Q: What chemical problem does this site pose for a binder?

A: The target, a zinc ribbon domain-containing protein from Eubacteriales, presents hydrophobic strand residues bordered by charges, next to a glycine-rich loop with exposed backbone. A binder has to cover nonpolar surface while accommodating the polar groups around it. All structures and binding effects here are model predictions, not experimental findings.

Q: The starting design is a 68-residue minibinder that meets the site with helices 2 and 3, and these are the sequences.

Target: MFNRARLLRTADGNQISSGNRYSSKYLLSNLLVCGDCGGGFRRRTERGKIVWRCGTRMEKGKTECKNSPTLNDQYVRDMLGKVVCNGEYDENVVKVRVKRIDVYDKQLIICYAEKERYQICELE

Starting binder: NEFERRLKELKRAIRELKNAVKRGASDEERFRYFQNARKLAYKIKRKFKDKSELFSELNKEILKILKQ

Computed backbone of the complex, before any changes:
């Protein structure tokens, strides 16, 4: 077992620093990672609602990303509030505690910064 | 060939995750095995795109095992 596995985990966790260097002003842009393809999520306004969609799915279609959901922004924020903040969504708490959020069709995996802890949250 | 070798490697990683769950390993240890299997699946999916459906199903299996 090589340091490559540890480095890949660090690279996945460092999407935030890559986004932070240039133009991403949304915390979730830096945290959401597609569980099917490994790509990032993009923020969109659709029918007056803010949603998140896998960039690979949007650009290359289902052949490259078969099982990516569309996430409602407020729904994800409310879930993070309950699970990570023990109440209402607090961006500073999420920024400090959460390293990455892996997104699957019916689940999120919240990967915490400390000690490789994680939590599985079901999506409705 | 390369596909068979990589698939064998992925199946071994999945088996290691299954074994960790069966022996009651800590959540942290299970997550390490999960992440390794997930990484291998992504590598194969990117390289062998004609097998995309197979690897989507394997990704679902890997998640299902972690949830046990």
């Amino acid at each position: 077992m090589f340091n490559r596995a540890r480095l890949l985990r660090t690279a996945d966790g460092n999407q935030i620093s890559s986004g932070n260097r240039y133009s991403s002003k949304y915390l979730l842009s830096n945290l959401l990672v597609c569980g099917d393809c490994g790509g990032g999520f993009r923020r969109r306004t659709e029918r007056g609602k803010i949603v998140w969609r896998c960039g690979t799915r949007m650009e290359k279609g289902k052949t490259e990303c078969k099982n990516s959901p569309t996430l409602n922004d407020q729904y994800v924020r409310d879930m993070l509030g309950k699970v990570v903040c023990n109440g209402e969504y607090d961006e500073n708490v999420v920024k400090v505690r959460v390293k990455r959020i892996d997104v699957y069709d019916k689940q999120l995996i919240i990967c915490y910064a400390e000690k490789e802890r994680y939590q599985i949250c079901e999506l409705e | 060939n390369e596909f068979e070798r990589r698939l064998k490697e992925l199946k071994r990683a999945i088996r290691e995750l299954k074994n960790a769950v069966k022996r009651g390993a800590s959540d942290e240890e299970r997550f390490r095995y999960f992440q390794n299997a997930r990484k291998l699946a992504y590598k194969i999916k990117r390289k062998f795109k004609d097998k995309s459906e197979l690897f989507s199903e394997l990704n679902k299996e890997i998640l299902k095992i972690l949830k046990q």

Each round mutates the binder and is compared with the current lead, the best design so far. What does E28→N do in helix 2?

A: It is predicted to be tolerated, and the lead stays. E28 rests against target E116 despite their like charges, whereas N28 only grazes E116 and R117. The pose shifts and binder K67 leaves target Q107, so any relief from repulsion may be offset by lost packing.

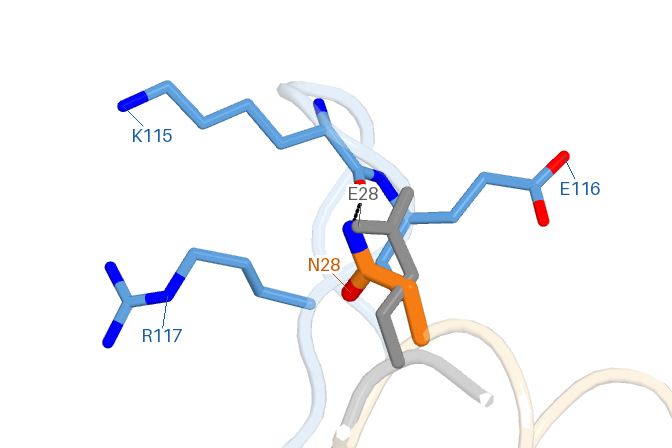
E28→N beside target K115, E116 and R117, with the old side chain gray, the new one orange and target residues blue. Dashes in these pictures mark polar contacts in a single prediction; only those that persist from model to model count as bonds in the text.

Q: And R38→A, further along that helix?

A: This underperforms in silico. R38 forms a salt bridge with target D102 and a hydrogen bond to Y104, though it lies near the positive R100. Alanine can make neither bond, and the variant has no reliable pose.

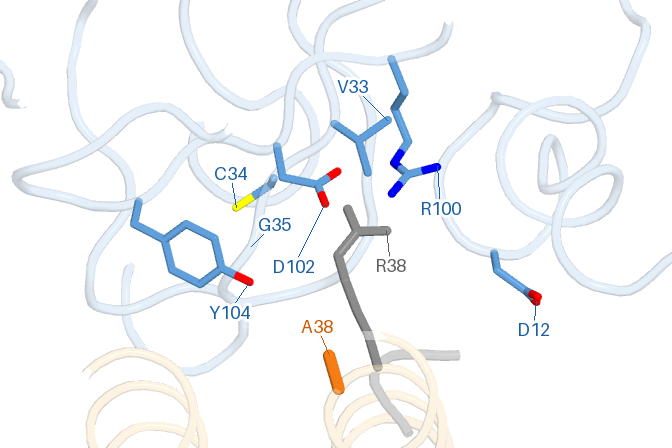
R38→A with target residues including R100, D102 and Y104.

Q: What about S56→N in helix 3?

A: The mutation is predicted to be harmful. The serine hydrogen-bonds to target D36. Asparagine is polar too, but its longer amide may not suit that spacing; with no dependable pose, this remains a guess.

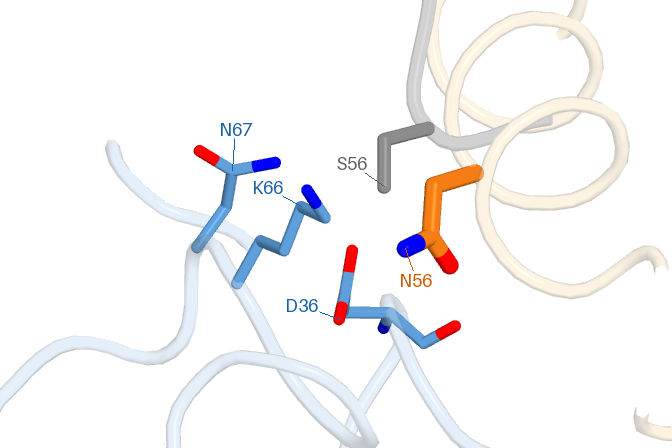
S56→N near target D36, K66 and N67.

Q: How does F34→Q fare in helix 2?

A: It is predicted to be severely damaging. F34 lies against target I109 on a strand. A polar amide is probably a poor cover for that hydrocarbon side chain, and the variant finds no convincing placement.

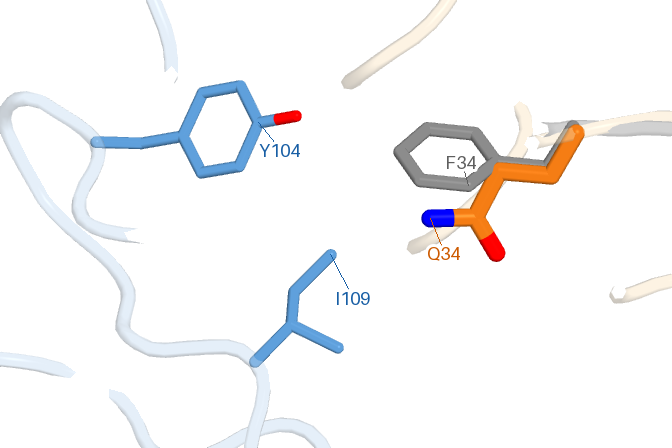
F34→Q, laid onto the earlier pose, with target Y104 and I109.

Q: What happens with the charge reversal K45→E in the same helix?

A: It underperforms in silico. K45 makes a salt bridge with target D36 and a hydrogen bond to its backbone. Glutamate would bring acid toward acid, which may explain why the pose becomes uncertain.

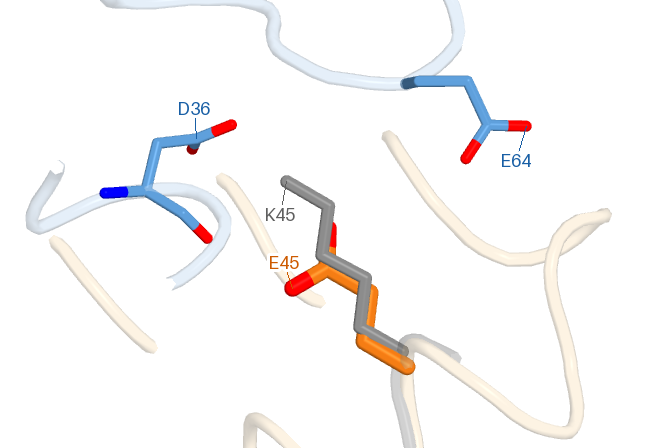
K45→E, laid onto the earlier pose, with target D36 and E64.

Q: And E57→D in helix 3?

A: This is predicted to be advantageous and becomes the current lead. E57 has no steady partner, but D57 forms a salt bridge with target K66 and a hydrogen bond to N67. The shorter chain may hold its carboxylate in a more useful place.

The pose also shifts, and binder K60 gains a salt bridge with target D105. Binder D27, E53 and S56 lose their respective links to target Y118, K66 and D36, so the gain may reflect the whole rearrangement.

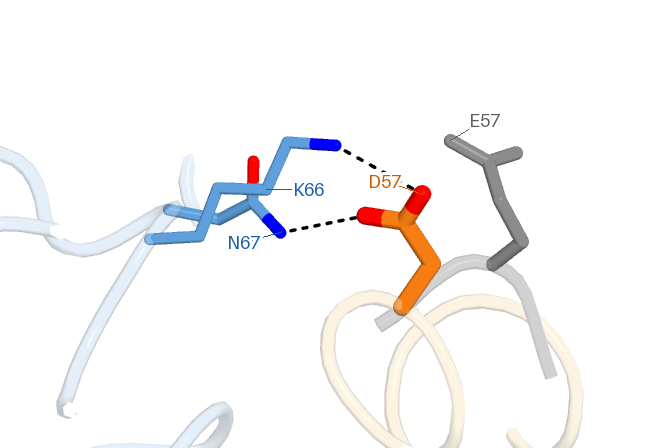
E57→D with target K66 and N67.

Q: What does F31→E do in helix 2?

A: It is predicted to be very harmful. F31 spreads across target I109, C111, E116 and Y118. Glutamate would put a charge on a largely nonpolar patch, beside another acid, and no trustworthy pose emerges.

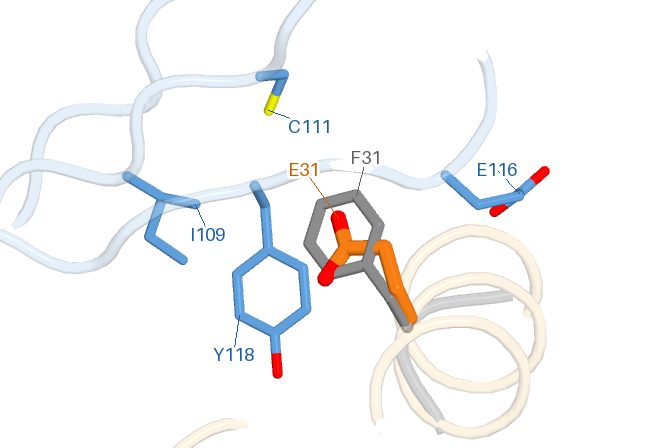
F31→E, laid onto the earlier pose, with target I109, C111, E116 and Y118.

Q: And F31→I?

A: It underperforms badly in silico, again without a reliable pose. Isoleucine is hydrophobic, but shorter and branched near the backbone. The patch seems to need the reach and flat face of the ring as well as its nonpolar character.

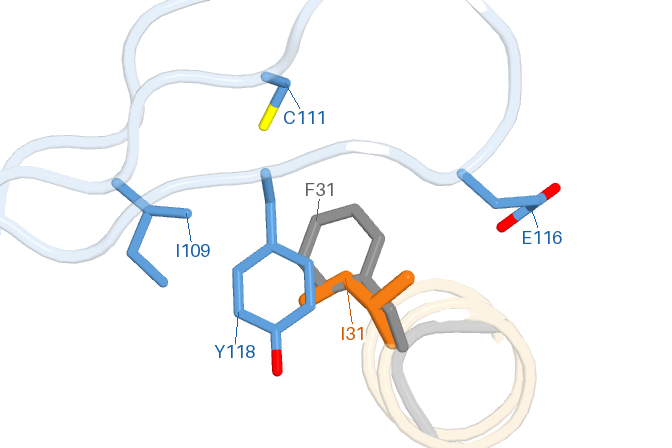
F31→I, laid onto the earlier pose, with target I109, C111, E116 and Y118.

Q: How does Y42→F in helix 2 compare?

A: It outperforms the current lead in silico and replaces it. Y42 hydrogen-bonds to the backbone of target C34 and G35 while lying on G35, C37 and G38. F42 gives up those bonds, keeps the packing and extends it to D36. Glycines let a ring come close to the backbone, and the hydroxyl may have hindered that fit.

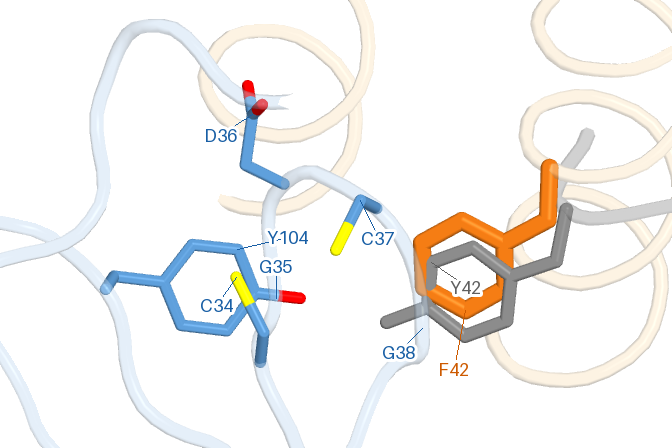
Y42→F with the target stretch from C34 to G38, and Y104.

Q: What follows from F42→R?

A: The mutation is predicted to be highly damaging, and the pose is unresolved. Arginine might seem a partner for target D36, but a flexible, charged chain probably cannot replace a ring seated on the loop.

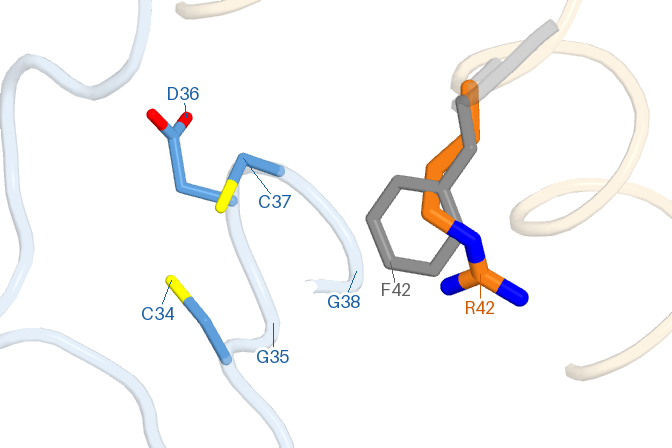
F42→R with the target stretch from C34 to G38.

Q: What does R38→A do on this lead?

A: Here it underperforms by a wide margin in silico. The salt bridge to target D102 disappears, and A38 has no lasting contact. Binder Q35 also loses its hydrogen bonds to target R100 and E116, suggesting that the arginine helps position its neighbours.

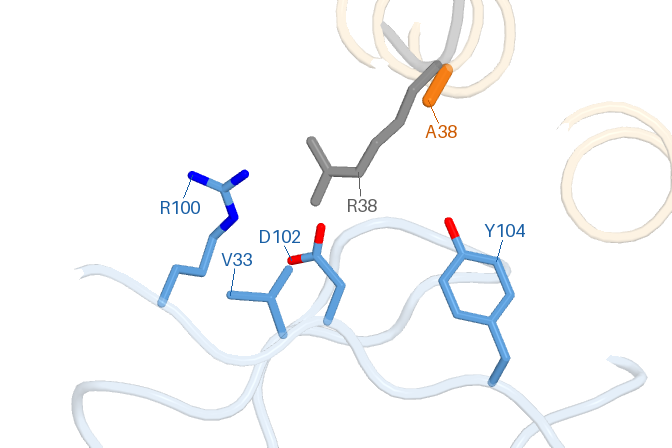
R38→A with target V33, R100, D102 and Y104.

Q: And R46→F in helix 2?

A: It is predicted to be harmful. R46 hydrogen-bonds to the backbone of target C37, while F46 merely brushes C37 and G38. The ring cannot donate that bond and apparently finds too little surface to compensate.

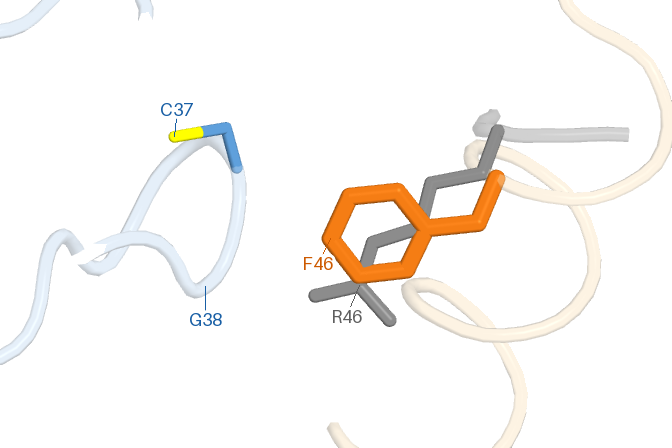
R46→F beside target C37 and G38.

Q: How does E28→N behave on this lead?

A: It is predicted to be harmless, though it is not carried forward. Packing on target E116 gives way to glancing contact with K115, E116 and R117. Binder Q35 loses its bond to target E116, and binder S56 leaves target K66, at little apparent cost.

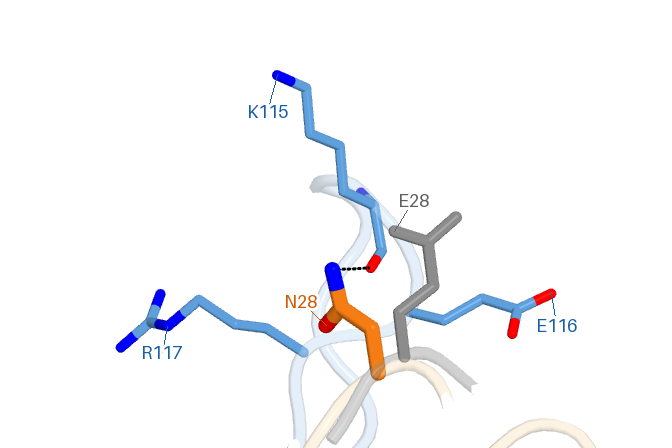
E28→N near target K115, E116 and R117.

Q: What about D27→P in helix 2?

A: This is predicted to be helpful and becomes the current lead. Both side chains only skim target Y118, although binder N59 now rests on target D36. The contacts at position 27 do not explain the gain. Proline can suit the opening turn of a helix, so local stiffening is one possibility.

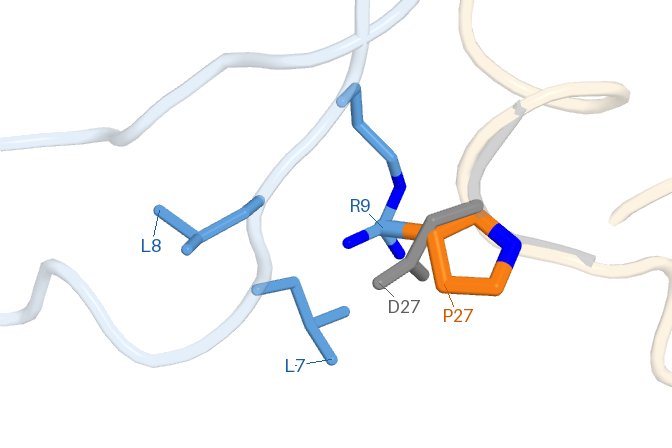
D27→P, with the old binder laid onto the new pose, and target L7, L8 and R9.

Q: With that proline present, what does F42→R do?

A: Once more it underperforms heavily in silico. The ring's contact with the target loop from G35 to G38 is replaced by no credible pose, so the preference seems to hold in both backgrounds.

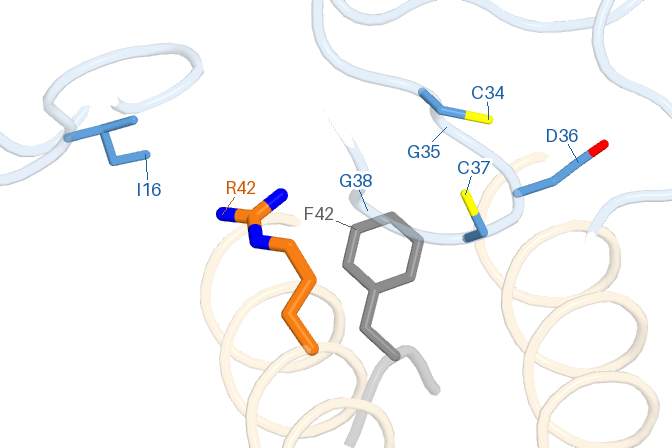
F42→R with target I16 and the stretch from C34 to G38.

Q: And K8→R in helix 1?

A: The swap is predicted to be tolerated, leaving the lead unchanged. Neither residue keeps a contact with the target, and the positive charge is preserved.

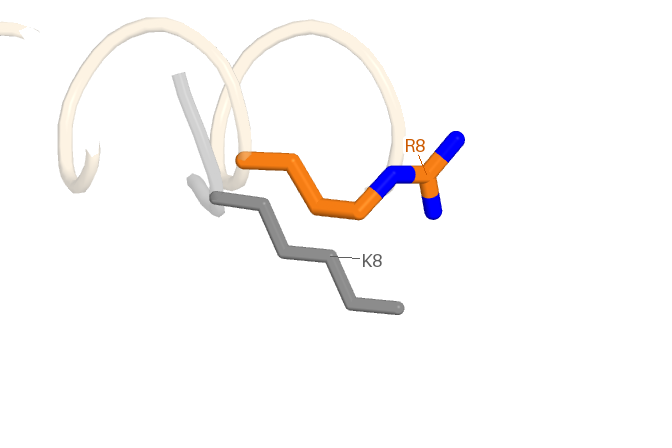
K8→R, with no target residue close enough to be drawn.

Q: How does F31→T fare?

A: It is predicted to be damaging. T31 touches target E116 and R117 but abandons I109, C111 and Y118. In the shifted pose, binder R38, E53 and S56 gain contacts with target R100, K66 and N67, respectively. Binder R32, F42 and R46 lose theirs with target E116, D36 and C37. Like the other replacements here, threonine seems unable to cover the patch as the ring does.

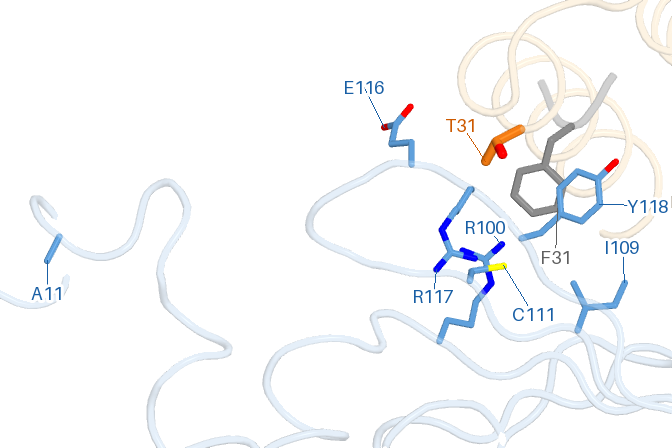
F31→T with target residues including I109, C111, E116, R117 and Y118.

Q: What about F34→P?

A: It is predicted to be extremely harmful, with no settled pose. As with glutamine, the aromatic cover for target I109 is gone. Proline within a helix also removes a backbone hydrogen bond and may distort the binding face.

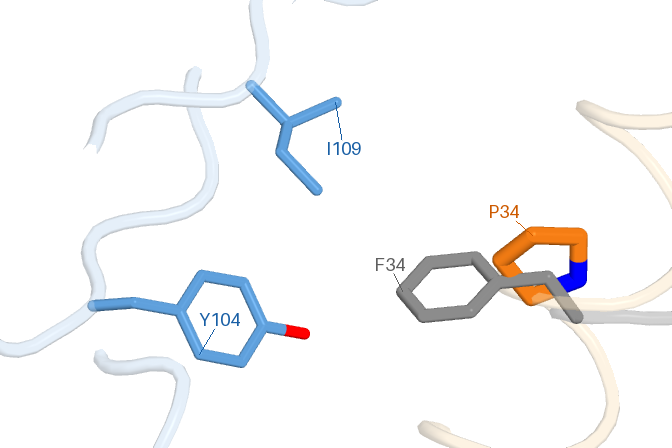
F34→P with target Y104 and I109.

Q: And K45→Y?

A: It underperforms sharply in silico. Y45 lies on target C37 but loses the lysine's bonds to D36. Binder F42 also leaves target D36, and binder R46 loses its bond to target C37.

New polar links from binder S52, E53 and N59 to target T63, K66 and G35 do not make up for this, nor does separating binder K49 from the like-charged target K60. Together with the glutamate result, this points to a need for positive charge at position 45.

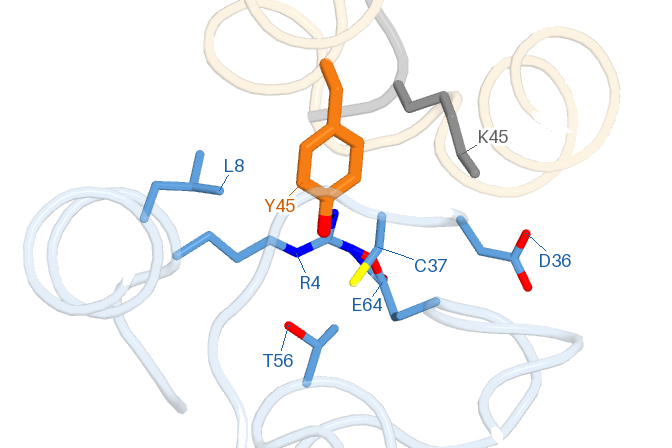
K45→Y with target residues including D36, C37 and E64.

Q: Which design comes out best overall?

A: The one carrying E57→D + Y42→F + D27→P. It far outperforms the start in silico, and its interface is predicted with confidence.

Final binder: NEFERRLKELKRAIRELKNAVKRGASPEERFRYFQNARKLAFKIKRKFKDKSELFSDLNKEILKILKQ

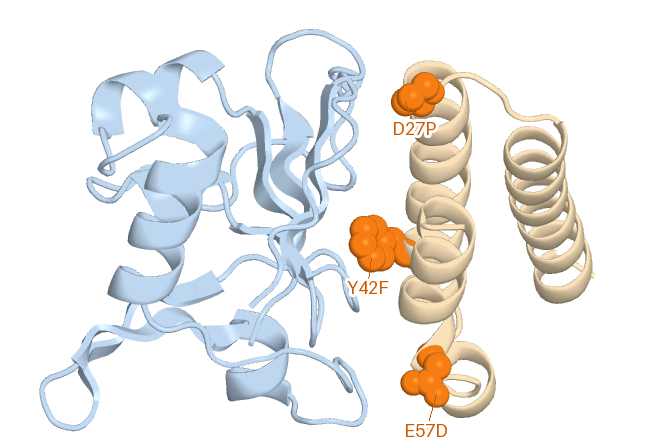
The final complex, with the target pale blue, the binder pale orange and side chains that differ from the start as orange spheres.

Q: What does this target want from a binder?

A: The predictions favor phenylalanines along helix 2: F31 over target I109, C111 and Y118, F34 on target I109, and F42 against the glycine-rich loop. Around them, they favor binder R38 paired with target D102, binder K45 paired with target D36, and binder R46 donating to the loop backbone.

In helix 3, they favor a short acid at position 57, facing target K66 and N67, and serine over asparagine at 56. Binder L63 and L66 add nonpolar contact, and binder K60 and K67 pair with target D105 and E122, though no round tests these residues. Proline is favored at binder position 27, while positions 8 and 28 accept the substitutions tried.

The predictions argue against replacing the rings with charged, polar or smaller side chains, putting proline at binder position 34, or giving up the basic side chains at 38, 45 and 46.